The target is the Novel toxin 15 domain-containing protein from Schumannella.

Target sequence: MLHSSATAAPVKRLVADTGSETVRRAPHFDVQFKLGKGHDQIEFERQLAGQQAGMNELSIHDFLTNRDGYLARGGRDPAGDIAQEAARKEALIAKTEELRVGGLSRAEAKAQAEEWMTTQAALHNPDQIAGGFADRITDMGDRNINSSIGSQWRTRIGVLDDHIRTFAEGLSEAERKAIRMNVSLLP

Starting minibinder: MKELKDMTKEELIDVLYEIGNGTFAAYIEYFIKEVRDPDGLTDEEKEAYEKLQKEYSEYMAEVNAVLGQ

All structures and effects on binding described here are computed by a predictive model, not measured.

Q: I can only afford changes predicted to improve binding. Does L67->W in the binder qualify?

A: It doesn't; predicted binding goes down. A larger, aromatic side chain replaces leucine near the end of the binder's second helix. Neither version can be placed reliably on the target, so contacts cannot explain the drop.

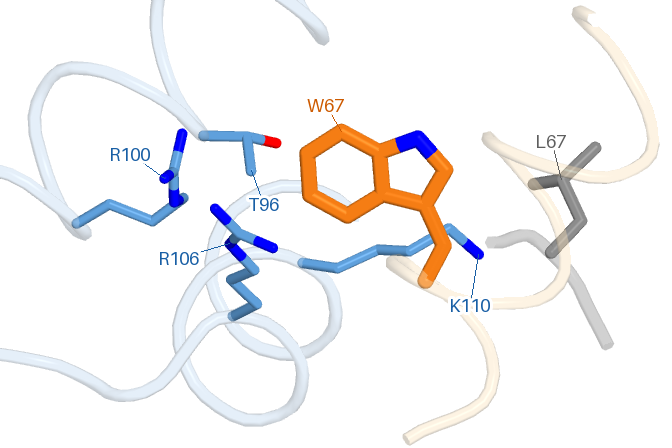
L67->W near target T96, R100, R106 and K110, with the old binder laid onto the new pose, the old side chain in gray, the new one in orange and target residues in blue. These views use one predicted model apiece and draw its polar contacts as dashes; the discussion ignores those that don't recur across predictions.

Q: Any binding penalty from K46->V?

A: Yes, a penalty is predicted. A positively charged lysine in the second helix becomes a short, nonpolar valine. The binder's position is uncertain before and after, which leaves the cause unknown.

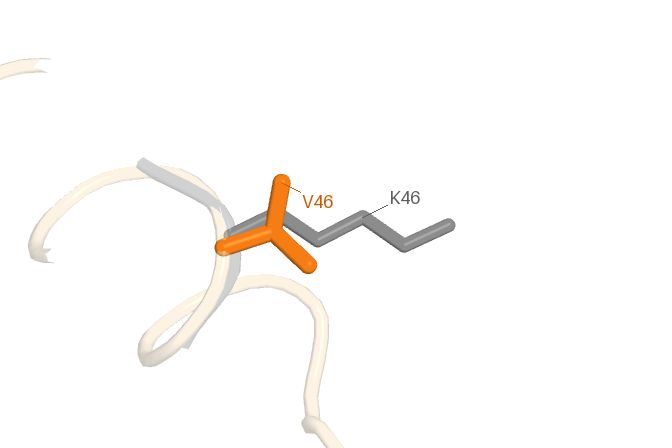
K46->V, with the old binder laid onto the new pose and no target residue close enough to draw.

Q: How does L67->H alter the interaction between binder and target?

A: The modelled interaction is diminished. Histidine puts a polar ring in place of leucine, but there is still no dependable picture of the complex to interpret.

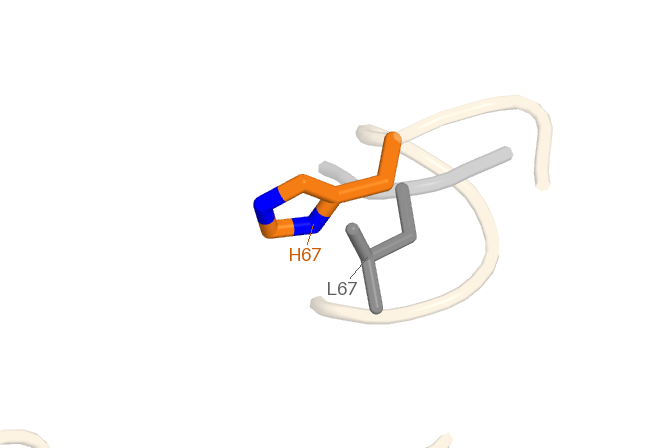
L67->H, with the old binder overlaid on the new pose and no target residue within drawing range.

Q: If you tried L67->N, what outcome would you anticipate?

A: A decline in predicted binding. With a small polar amide at this position, the binder again has no clear place on the target. The starting sequence remains the best design so far.

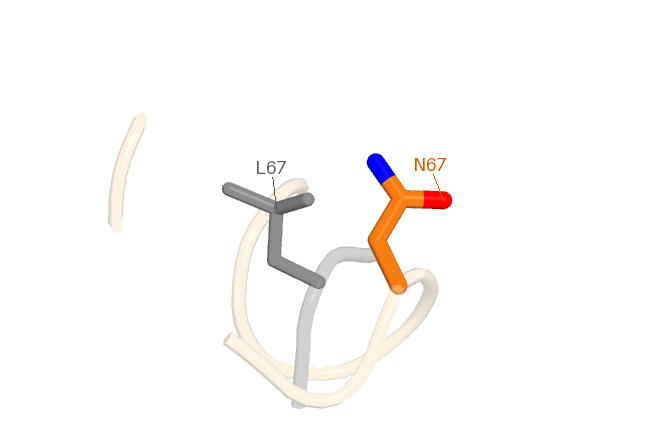
L67->N, with the old binder laid onto the new pose and no target residue near enough to show.

Q: Does F31->Q earn a place in a budget reserved for improvements?

A: No, computed binding falls. The change swaps an aromatic ring in the first helix for a polar amide. Neither structure is certain enough to show why that hurts.

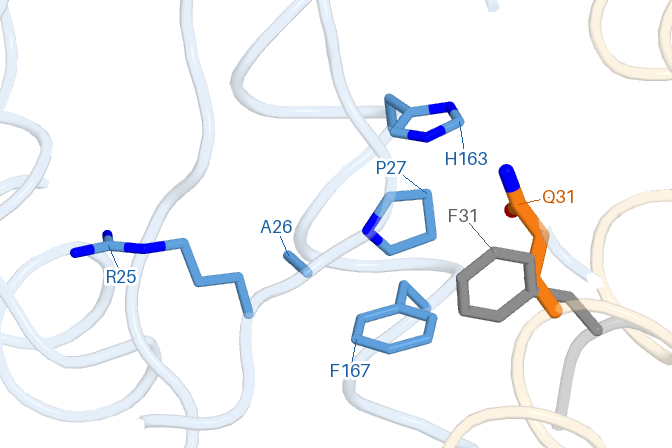
F31->Q with target R25, A26, P27, H163 and F167.

Q: Does A25->R carry a binding penalty?

A: None; it brings a large predicted bonus. With alanine at this first-helix position, the binder has no settled placement. With arginine it does, and the new side chain rests against target T166 and forms a salt bridge with target E169, both in a helix. Arginine's reach and positive charge probably help fix the binder at this site. The candidate becomes the best design so far.

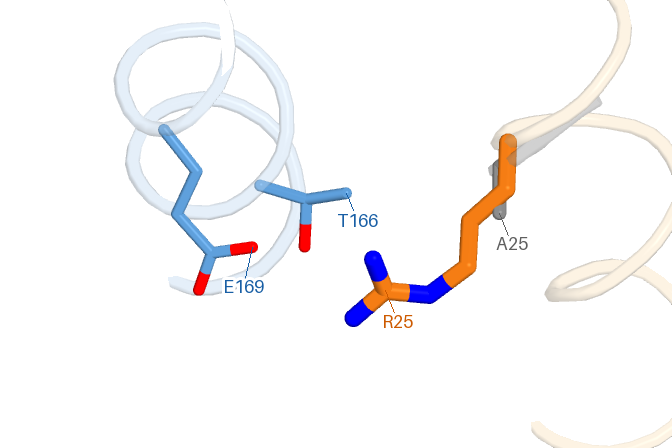
A25->R with target T166 and E169.

Q: What does Y27->K do to the interaction?

A: It greatly diminishes it in the prediction. Binder Y27, in the first helix, lies against P27 in a target loop, whereas the lysine version cannot be placed reliably. Aromatic rings pair well with proline, and a flexible, charged chain is probably a poor substitute.

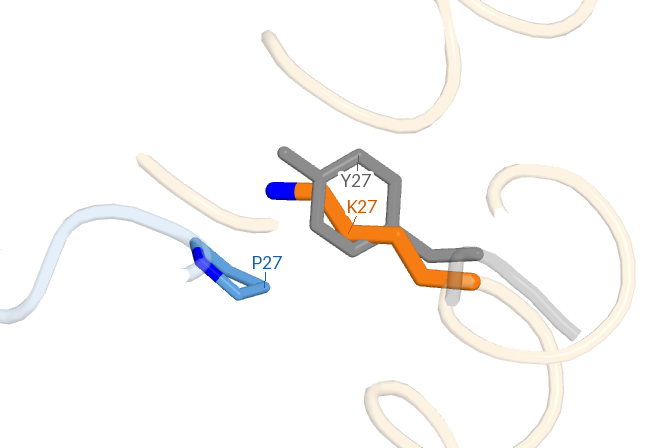
Y27->K beside target P27, with the candidate laid onto the earlier design's pose.

Q: What would you expect from Y27->F?

A: A steep decline in predicted binding. Phenylalanine still sits against target P27, so the contacts don't explain the loss. Since only the hydroxyl is removed, and lysine also fares badly, the position seems to need tyrosine more specifically than just a ring.

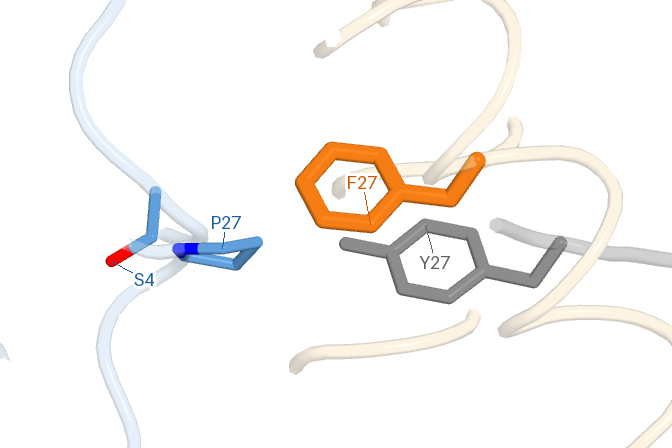
Y27->F with target S4 and P27.

Q: If I pay only for gains in binding, does L67->S qualify?

A: It doesn't; modelled binding goes down. Binder L67 now leans on target R156 and also hydrogen bonds to it through the binder's backbone. Serine keeps that bond but loses the packing, while binder V63 gains a contact with target V159. In this pose, serine is probably too small to do leucine's job.

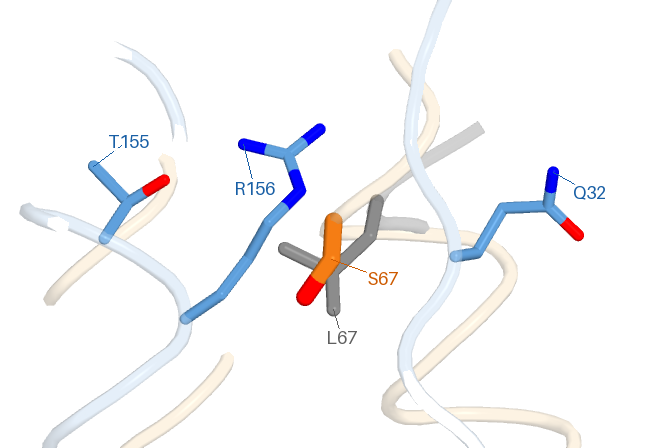
L67->S with target Q32, T155 and R156.

Q: Is there a cost to R25->L in the binder?

A: Yes, a heavy predicted one. Leucine cannot form arginine's salt bridge with target E169, and the binder's placement becomes uncertain again, as it is with alanine. That suggests nonpolar bulk beside target T166 is not enough, and that arginine's charge or length matters.

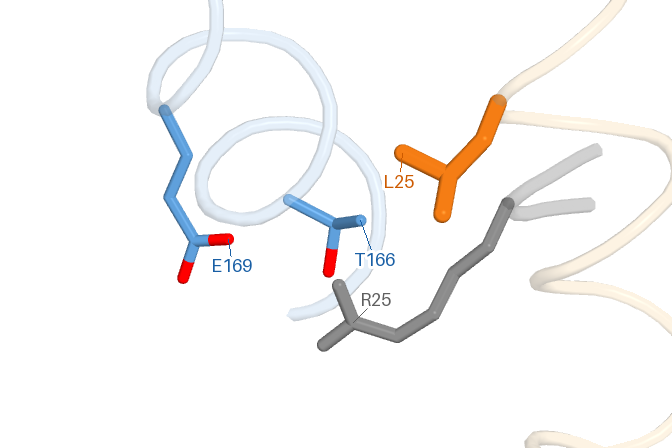
R25->L with target T166 and E169.

Q: How do E10->Y and L67->Q together alter the interaction?

A: The computed interaction is much weaker. Beforehand, binder E10 in the first helix rests on target T155, and binder L67 on target R156. Afterward there is no trustworthy pose. The added ring, the lost charge or the more polar residue at 67 could each be responsible.

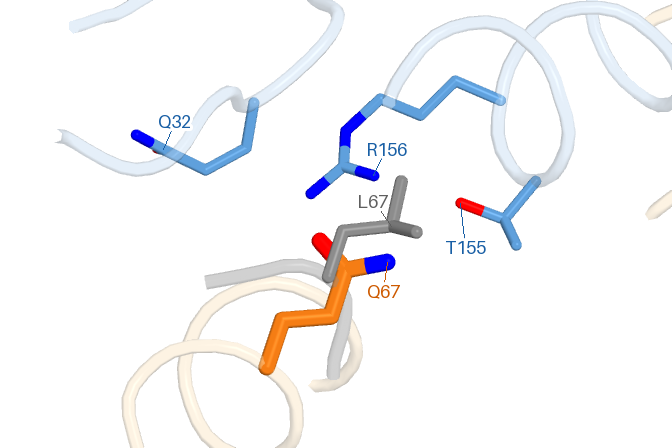
L67->Q with target Q32, T155 and R156, the candidate laid onto the earlier design's pose.

Q: If you tried E34->Y, what would you anticipate?

A: A decline in modelled binding. Neither glutamate nor tyrosine makes a consistent target contact from this first-helix position, so the contacts offer no explanation.

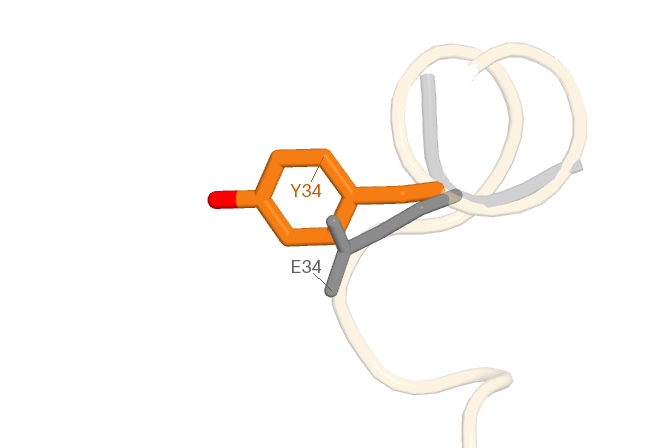
E34->Y, with no target residue close enough to draw.

Q: My budget covers only stronger binding. Do I28->T and Q69->Y qualify as a pair?

A: They don't; predicted binding drops sharply. Binder I28, in the first helix, nestles against target T166 and F167, and the backbone of the binder's terminal Q69 hydrogen bonds to target K34. The candidate has no reliable placement. A smaller, more polar threonine may suit the target's phenylalanine poorly, but neither change is tested alone.

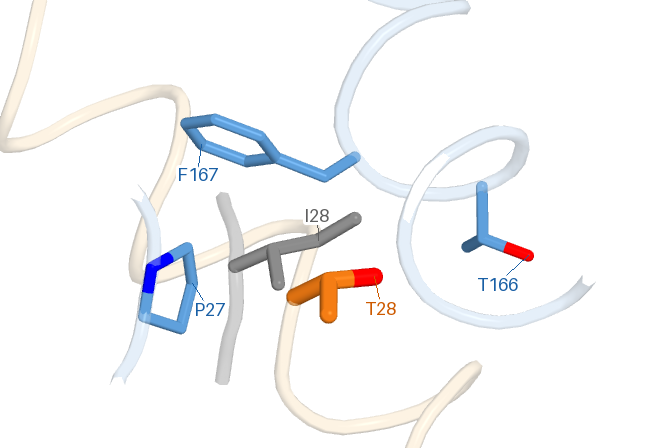
I28->T with target P27, T166 and F167.

Q: Any binding penalty from I13->L?

A: None is predicted, and no bonus either. Binder I13, in the first helix, only grazes target T155 and V159, and leucine grazes just T155. Swapping similar side chains at so light a contact plausibly matters little. The best design so far keeps I13.

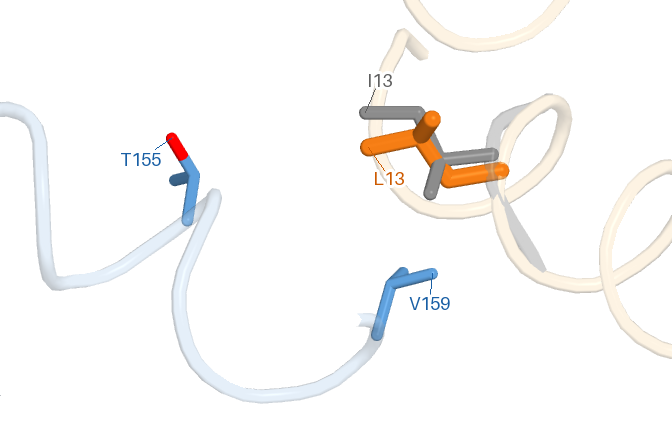
I13->L with target T155 and V159.

Q: How does L67->W alter the interaction when made on the best design so far?

A: The predicted interaction is enhanced. Where leucine packs only against target R156, tryptophan spreads across target F29 and V31 in a strand and R156 and V159 in a helix. It keeps the backbone hydrogen bond to R156 and adds a bond to the backbone of target T155, and the binder shifts its pose. The broad ring and its NH seem well suited to spanning this surface.

The same change lowers predicted binding in the starting sequence, so its benefit depends on A25->R, perhaps because the arginine first settles the binder in place. Both changes are carried forward.

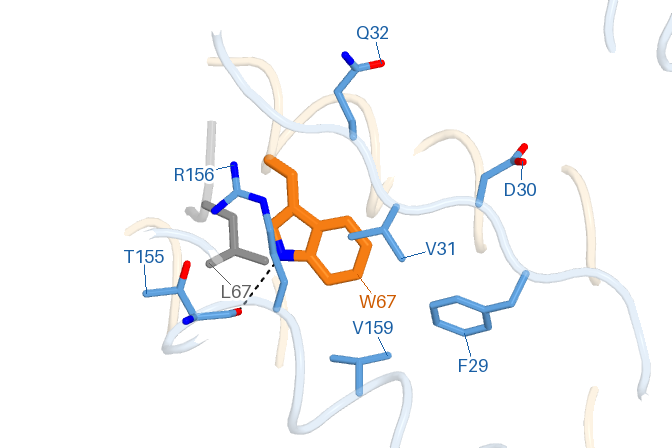
L67->W with target F29, V31, T155, R156 and V159 among the residues drawn.

Q: What outcome would you expect from K46->R with Q53->M?

A: A large decline in computed binding. Neither of these second-helix positions has a steady target contact beforehand. Afterward, binder R46 brushes target V11 and K12, while M53 still has no steady partner. The pose moves, and binder I32 loses its packing against target F167. That loss may contribute, but it cannot be assigned to either change, and both are dropped.

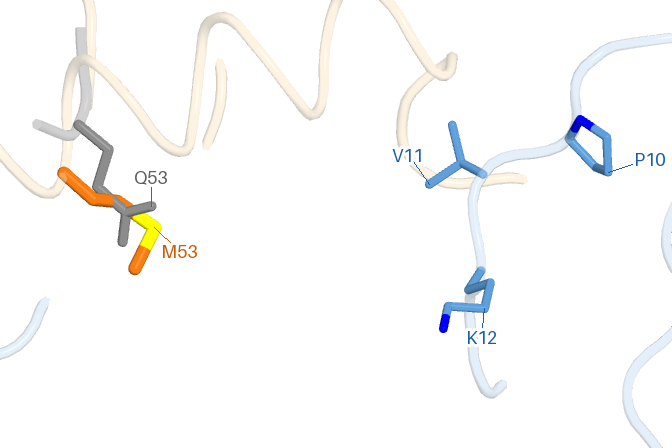
Q53->M with target P10, V11 and K12.

Q: On a budget for improvements only, do V35->L and Y56->H qualify together?

A: They do; predicted binding goes up. Binder V35, in the first helix, only just reaches target loop residues R24 and I179, while the longer leucine packs against both. In the second helix, binder Y56 rests on target H163 and hydrogen bonds to it, whereas histidine merely skims target F29 and H163. Closer packing at 35 may outweigh the looser contact at 56, though the two effects are not separated. Both changes are kept.

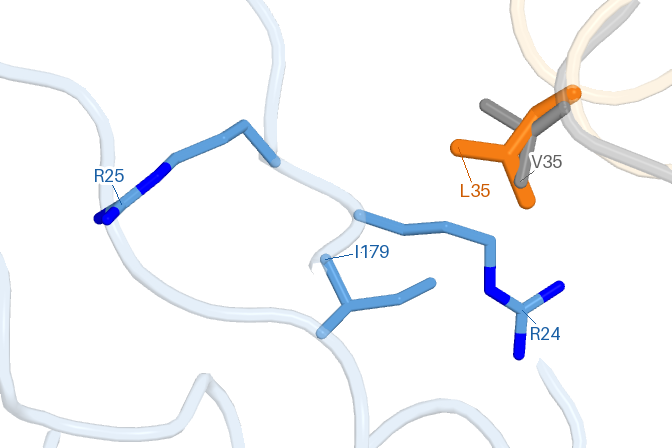
V35->L with target R24, R25 and I179.

Q: Which design comes out best overall?

A: The one carrying A25->R, V35->L, Y56->H and L67->W. It is predicted to bind far better than the start, and its interface is modelled with confidence.

Final sequence: MKELKDMTKEELIDVLYEIGNGTFRAYIEYFIKELRDPDGLTDEEKEAYEKLQKEHSEYMAEVNAVWGQ

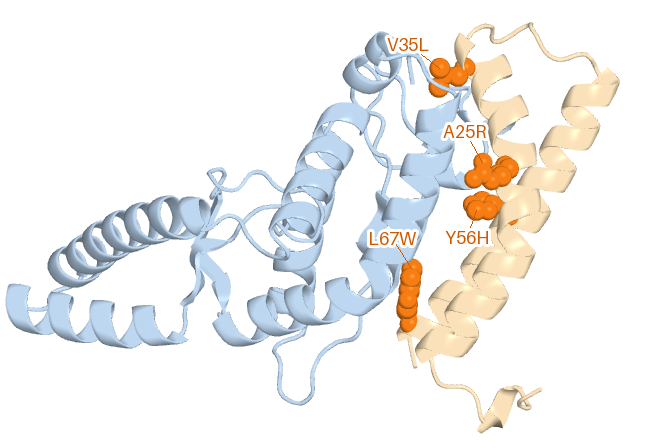
The whole final complex, with the target in pale blue, the binder in pale orange and the side chains that differ from the start as orange spheres.

Q: What does this target want from a binder?

A: The predictions favor a first helix that presents aromatic and other nonpolar side chains to the target's helix and neighboring loops. Binder Y17 meets target D162 and H163, and binder F24 meets target F29, H163 and T166. Binder I28, F31 and I32 gather around target F167, and binder L35 reaches target R24 and I179. Arginines complement this packing, with binder R25 pairing with target E169 and binder R36 with target E175. On this helix, single changes give the clearest support to arginine at 25 and to tyrosine at 27, against target P27.

On the second helix, the predictions favor tryptophan at 67, bridging target V31, R156 and V159, provided binder R25 is present. Binder Y59 lies against target H163, and binder N64 hydrogen bonds to the target's strand backbone at D30 and Q32, though neither position is varied. Binder L35 and H56 are supported only as a pair.

The predictions argue against alanine or leucine at binder position 25, lysine or even phenylalanine at 27, and small or polar side chains at 67. They also advise care away from the interface, where E34->Y lowers computed binding without any steady target contact.